The target is a bacterial AMMECR1 domain-containing protein.

Target sequence: MLNQEEQQKLLNICKQTVEEYIKNNNILDWQIDDQNLNAHMGAFVSIYNKKELRGCVGMIKPQKPLWQTICDIAIAAATEDNRFISIQKDELIDLTYEINVLSVPKKINNWQDIILGIHGVIIKKGFRSGVFLPGVAADTGWGLEEFLSQLCYQKADLPPDAYKNDPEVEISIFTTQIIK

Starting nanobody, numbered sequentially along the chain: DVQLVESGGGLVNPGGSLRLSCAASGRSISDYTLGWFRQAPGKEREFVVAINQNGRTVDAVSLEGRFTISRDNAKNTVYLQINSLRPEDTAVYYCASQDPDYLFISRNPRFYDYWGQGTLVTVSS

In silico complex, binder last:
């Protein structure tokens, strides 16, 4: 768990990295000695322009320190989310950032152990995979079975009932710390 | 580590078609996002097209859909079909793989870890 100072530092790294990249096509160097910011934790970065989503990307199992992962995915959220054009210089003043720091995913044997609103879920079969963050259930109003059906169908390109009917499907859960 | 080797380049006439192959070894590519990039003489390396493990693709809009990526996980191979070739398509074409734990398909070479040596495509004028 990150304390308030660590959270604020991570947000600052995220914001300054995006601003410098968009303004100057430059990637900032950081000197980070903090143990938790150097831990290998997954994360998502979400960027909003006046409360409208402008980009969101993530990394589940990084091989890099958290601060470096944030630098990489912040740039990607700004420029690589194919639902949106790249963030423009004139938008920078209006941007806000949200970071979700992920716990290490834990495989579960029973999909019914998933707690909506608390657990993020990873579903995987062979090379097919998909992920929902914990907040998706609240945003959609879905119950558990519909949530998992949509995860299978929309995110993993699997049959909607694969989470309960396919013994080769692996399900993992995680929690998030939201930083904004 | 994954090793990538491109093949299928050569000299072609304008309006022709060409199919490039990218053979992978060392690891299965089934979990990876794979992309094609190209570099014309005197120019920067540019994104062409990529495909993720689920089969979702992203292409460069400026190339007008003339470039199609496909993958054959059983052969551990990725293909680039190039149609309606033009002289400006002359370039060295590179295959590259993106870390499978990223949850986006990148168009930026900085997010690709493993690269082939490239194969030259020359379109006569």
């Amino acid at each position: 768990m990150l304390n308030q100072e660590e959270q604020q530092k991570l947000l600052n790294i995220c914001k300054q990295t995006v601003e410098e990249y968009i303004k100057n096509n430059n990637i900032l160097d950081w000197q980070i000695d903090d143990q938790n910011l150097n831990a290998h934790m997954g994360a998502f970065v979400s960027i909003y322009n006046k409360k409208e989503l402008r980009g969101c990307v993530g990394m589940i199992k990084p091989q890099k320190p958290l601060w470096q992962t944030i630098c990489d995915i912040a740039i990607a959220a700004a420029t690589e989310d194919n639902r949106f054009i790249s963030i423009q210089k004139d938008e920078l003043i209006d941007l806000t950032y949200e970071i979700n720091v992920l716990s290490v995913p834990k495989k579960i044997n029973n999909w019914q152990d998933i707690i909506l609103g608390i657990h993020g879920v990873i579903i995987k079969k062979g090379f097919r995979s998909g992920v929902f963050l914990p907040g998706v259930a609240a945003d959609t109003g879905w119950g558990l079975e519909e949530f998992l059906s949509q995860l299978c169908y929309q995110k993993a390109d699997l049959p909607p009932d694969a989470y309960k009917n396919d013994p080769e499907v692996e399900i993992s859960i995680f929690t998030t710390q939201i930083i904004k | 580590d994954v090793q990538l080797v491109e093949s299928g380049g050569g000299l072609v006439n304008p309006g022709g078609s060409l199919r490039l192959s990218c053979a992978a070894s060392g690891r299965s590519i089934s979990d990876y996002t794979l992309g094609w990039f190209r570099q014309a003489p005197g120019k920067e390396r540019e994104f062409v097209v990529a495909i993720n493990q689920n089969g979702r693709t992203v292409d460069a809009v400026s190339l007008e859909g003339r470039f199609t990526i496909s993958r054959d996980n059983a052969k551990n191979t990725v293909y680039l079909q190039i149609n309606s070739l033009r002289p400006e398509d002359t370039a060295v074409y590179y295959c590259a793989s993106q870390d499978p734990d990223y949850l986006f398909i990148s168009r930026n070479p900085r997010f690709y870890d493993y690269w082939g040596q490239g194969t030259l495509v020359t379109v006569s004028s």

All structures and outcomes here are computed, so each verdict reflects a predicted interface rather than an experiment.

The first candidate, Y102H+R110S, comes out far behind the starting nanobody in the prediction. Both positions lie in CDR3. In the parent, Y102 rests against target M59 and I73 and hydrogen-bonds to target D72, while R110 forms a salt bridge with that same aspartate. The candidate has no reliable modelled pose. Shortening both partners of D72 may be the cause, but the mutations cannot be separated.

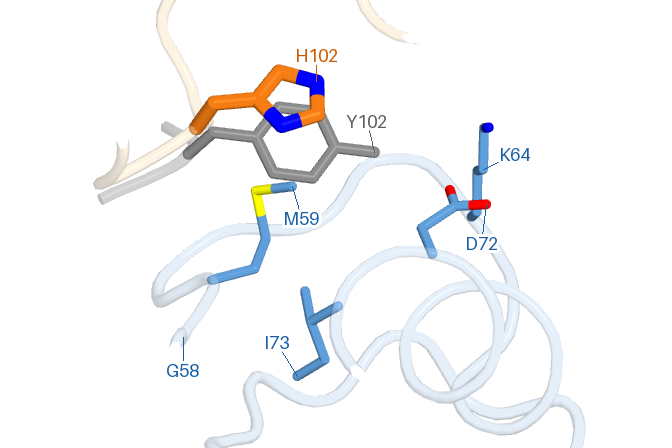
Y102H near target M59, D72 and I73, with the old side chain gray, the new one orange and target residues blue. In every panel, a dashed line is a polar contact in that particular model; the description keeps to bonds found in a majority of the models.

With L103D+R110K, predicted affinity rises, and this candidate becomes the parent. Binder L103 lies against target F44, G58 and I60, pairing backbone to backbone with the strand residue G58. Aspartate keeps that pairing, trades I60 for V57 and adds a side-chain hydrogen bond to the G58 backbone. K110 preserves the salt bridge to target D72, although binder Y102 and N108 lose their hydrogen bonds. The new bond to the strand is a plausible source of the gain.

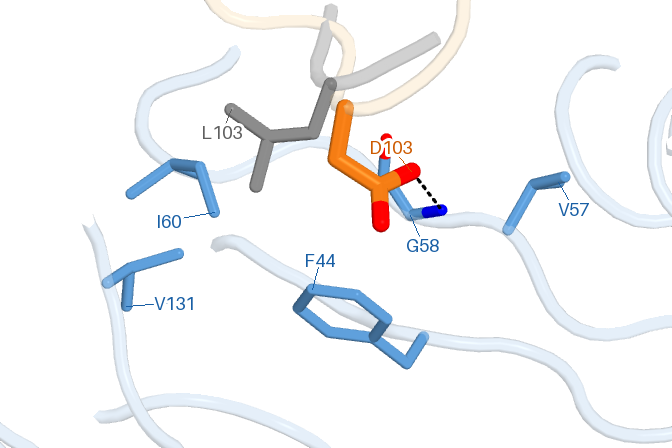
L103D among target F44, V57, G58, I60 and V131.

Y102F is less likely to bind than the parent, by the model. Phenylalanine covers target M59 and I73 just as tyrosine does, and the parent already lacks the hydrogen bond from this position to target D72. The hydroxyl appears to matter, but the contacts do not show why.

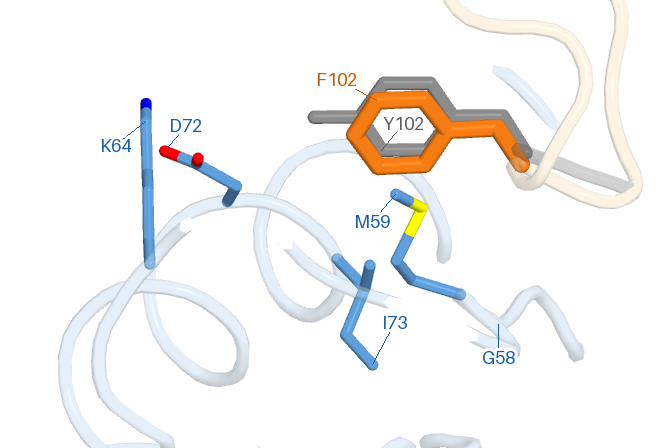
Y102F beside target M59, D72 and I73.

D31Y, in CDR1, comes out ahead in the prediction and is carried forward. The aspartate only grazes the target loop at G126 and F127, whereas tyrosine settles against F127. An aromatic ring probably suits this nonpolar side chain better than a small charged group does.

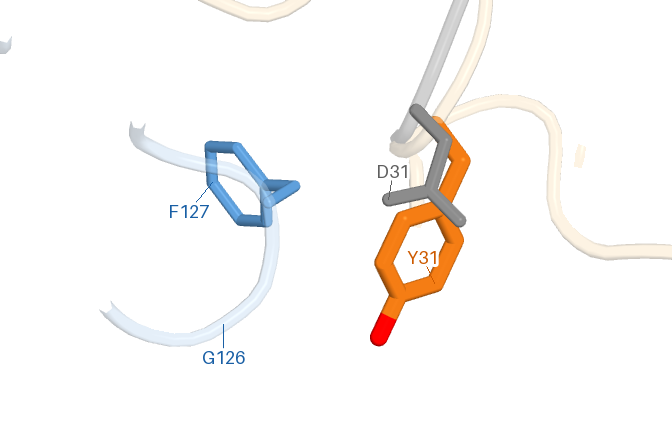
D31Y next to target G126 and F127.

Predicted affinity falls with V58T+F111N. In CDR2, threonine turns a faint contact with target N82 into a hydrogen bond. In CDR3, however, F111 lies on the target helix at D72 and A76, and the smaller asparagine hardly reaches that surface. Binder K110 also loses its salt bridge, and binder F104 its contact with target E80. The lost helix contacts may outweigh the new bond.

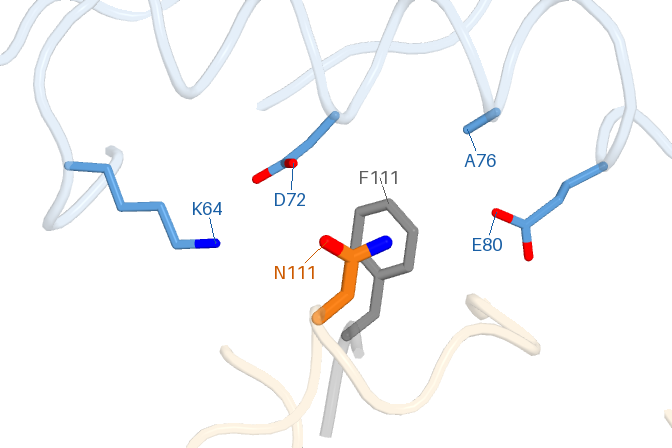
F111N near target D72, A76 and E80.

N108V leaves the nanobody far less likely to bind, by the model, and without a dependable pose. The parent's N108 only brushes target E80, so its contacts explain little. In the starting design it hydrogen-bonds to target Y21 and E80, which hints that a polar residue belongs here. Branched valine might also distort CDR3.

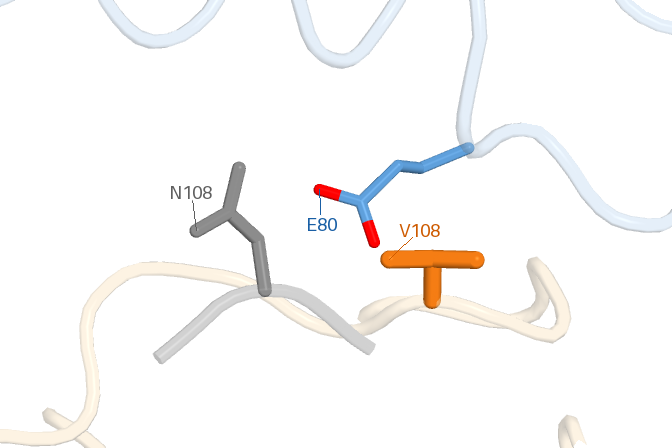
N108V near target E80, with the variant laid onto the parent's pose.

G55H+Y102F comes out far behind in the prediction. Glycine 55 in CDR2 has no lasting contact, and histidine reaches target F127. Binder F102 still covers target M59 and I73, while binder D99 loses contact with M59. Y102F alone cost less in an earlier parent, so histidine may add a penalty despite its new contact, perhaps by restricting the loop's backbone.

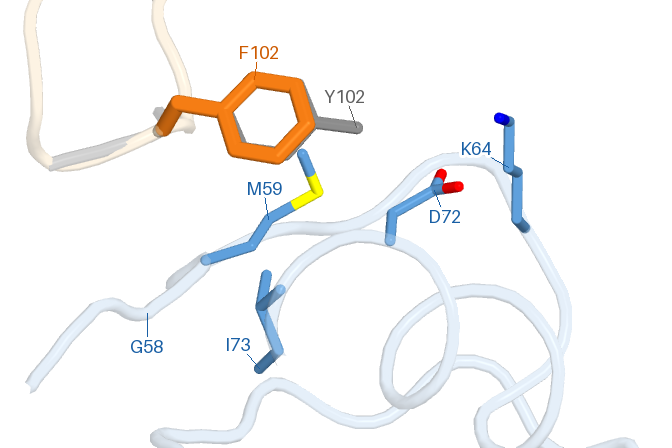
Y102F with target M59, D72 and I73.

Restoring leucine with D103L makes predicted affinity fall sharply. Leucine keeps the backbone pairing with target G58 and reaches the nonpolar target residues I60 and V131, but it gives up V57 and cannot form the side-chain hydrogen bond to G58. This single mutation isolates the value of aspartate and suggests that satisfying the target's backbone matters more here than extra hydrophobic contact.

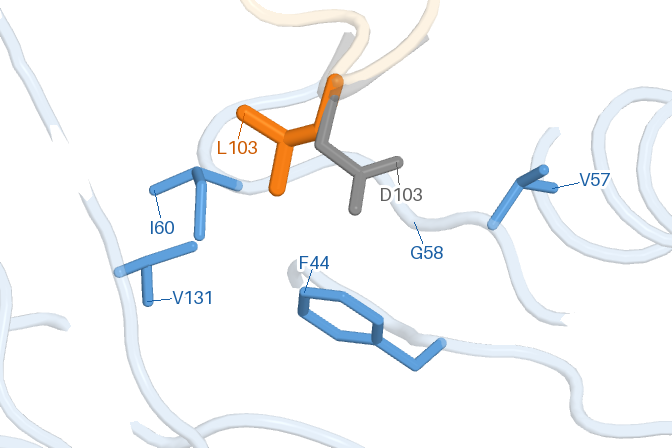
D103L among target F44, V57, G58, I60 and V131.

By the model, D103L+F111Q is much less likely to bind. It removes both the aspartate that bonds to target G58 and the ring that covers target D72 and A76, and no trustworthy pose emerges. D103L is already costly alone, so the effect of glutamine is unknown.

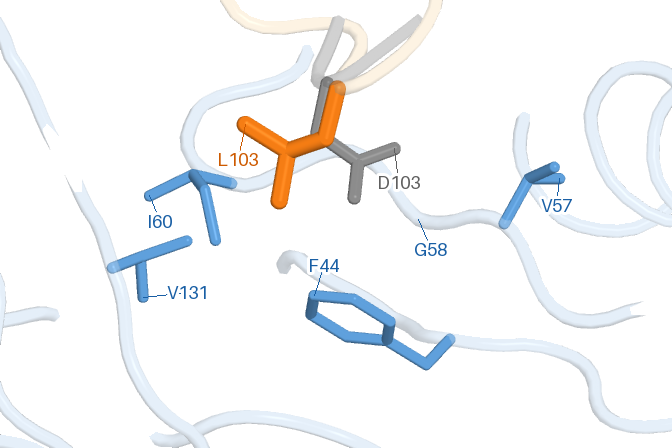
D103L in the site formed by target F44, V57, G58 and I60.

Y102K+D103L also finishes far behind the parent in the prediction. Lysine keeps contact with target M59 but not I73, leucine again lacks the side-chain bond to target G58, and binder D99 leaves M59. A flexible, charged chain seems a poor substitute for the ring, though D103L could account for the whole drop.

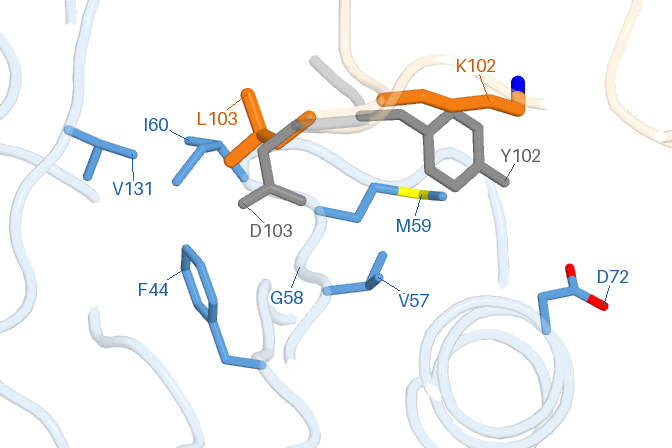
D103L and Y102K near target F44, V57, G58, M59 and D72.

For Y31V+F104V, predicted affinity falls steeply, and the model cannot place the nanobody with confidence. In the parent, Y31 leans on target F127, while F104 spans the target's strand and helix, touching V57, A76 and E80. Valine is hydrophobic but probably too short for these roles. Either mutation, or both, could be responsible.

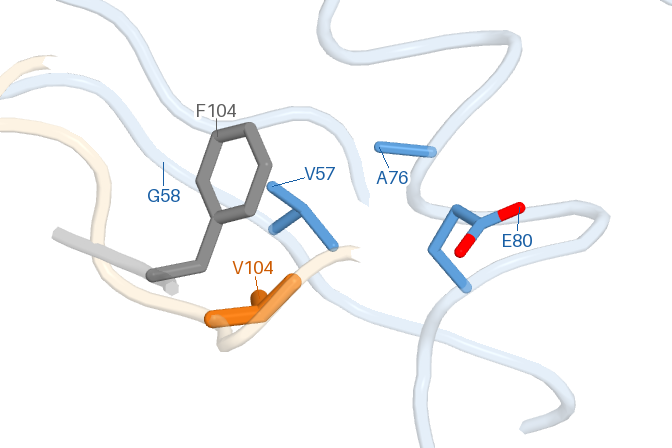
F104V between target V57, G58, A76 and E80.

S30G+S106G comes out ahead in the prediction and becomes the parent. Each glycine gives something up: position 30 in CDR1 loosens its contact with target F127, and position 106 in CDR3 loses its hydrogen bond to target E80. In exchange, binder S28 meets F127, binder N54 meets target A156, and binder R107 forms a salt bridge with E80. Glycine may let the loops settle so that other residues fit better, though neither mutation is tested alone.

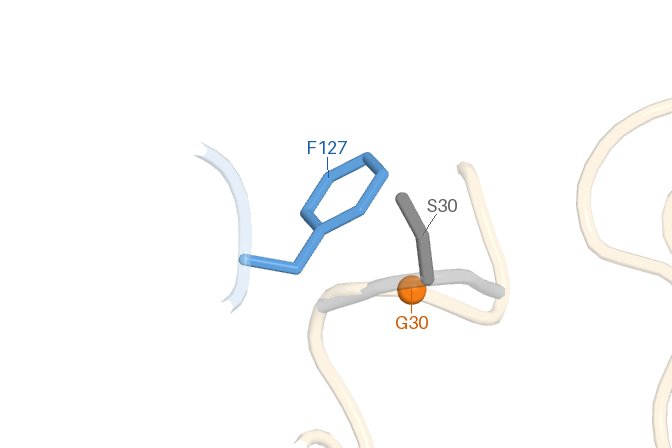
S30G beside target F127.

Y31F+N52D leaves predicted affinity essentially unchanged, so the parent stays. Phenylalanine rests on target F127 as tyrosine does, and CDR2 position 52 has no persistent contact as either asparagine or aspartate. Unless the effects cancel, the ring is what counts at position 31 and its hydroxyl is dispensable.

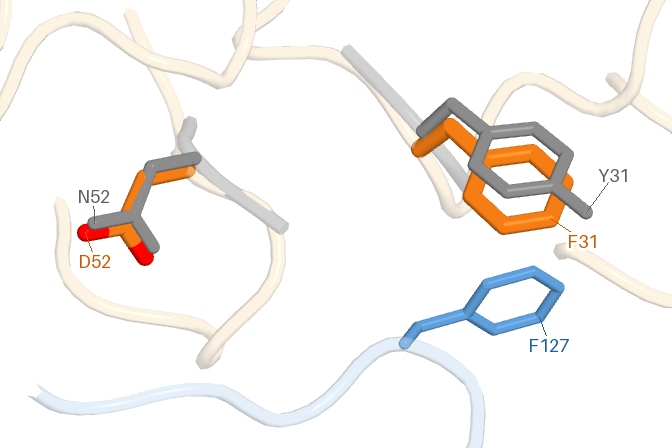
Y31F and N52D, with target F127.

Y102D is far less likely to bind, by the model. Aspartate abandons target M59 and I73 for I60 and V131, forming a salt bridge with target K124 and a hydrogen bond to target S129. Meanwhile, binder S28, N54 and R56 lose their contacts with target F127, A156 and Q154, respectively. The pose appears to shift, and the new polar bonds do not seem to repay the loss of the original fit.

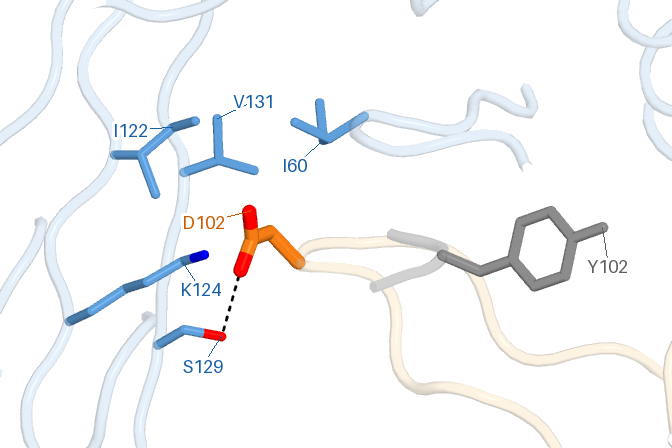
Y102D near target I60, K124, S129 and V131, with the old binder laid onto the new pose.

Predicted affinity rises with P100S, which is kept. Neither proline nor serine holds a steady target contact at this CDR3 position, and binder K110 loses its contact with target I75, so the contacts do not explain the gain. Removing proline's backbone constraint may help neighbouring binder residues 101 to 104 fit the target strand.

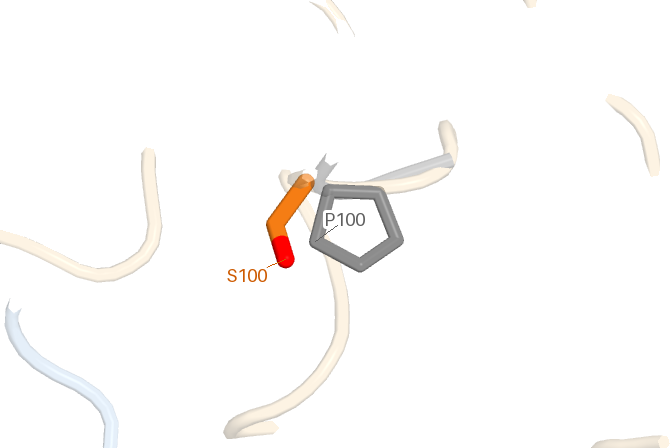
P100S, with no target residue close enough to be drawn.

The best design overall carries S30G+D31Y+P100S+L103D+S106G+R110K. It has a confidently modelled interface and comes out far ahead of the start in the prediction.

Its sequence: DVQLVESGGGLVNPGGSLRLSCAASGRSIGYYTLGWFRQAPGKEREFVVAINQNGRTVDAVSLEGRFTISRDNAKNTVYLQINSLRPEDTAVYYCASQDSDYDFIGRNPKFYDYWGQGTLVTVSS

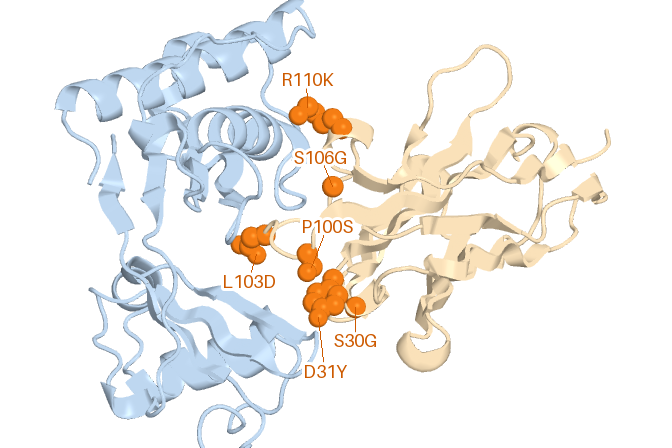
The whole final complex, with the target pale blue, the binder pale orange and side chains that differ from the start as orange spheres.

Against this target, the predictions favor a CDR3 that engages both the strand at V57 to M59 and the helix from D72 to E80. Binder position 102 does best as tyrosine, over target M59 and I73. Position 103 prefers aspartate to leucine beside target G58, although only their backbone pairing, and not the side-chain bond, shows in the final model. Phenylalanines at binder 104 and 111 cover the helix around target A76, with the caveat that both were changed only alongside other mutations. Binder R107 pairs with target E80, and binder N108 hydrogen-bonds to target Y21.

Outside CDR3, the model favors an aromatic ring at binder 31 against target F127, while binder Q53, N54 and R56 supply polar bonds to target S129 and the stretch from Q154 to D157. Glycines at binder 30 and 106, taken together, and serine at 100 are also favored, possibly for the freedom they give the loops. The predictions argue against shrinking the aromatic side chains, replacing Y102, or putting leucine at 103 or valine at 108, even where a replacement brings new contacts.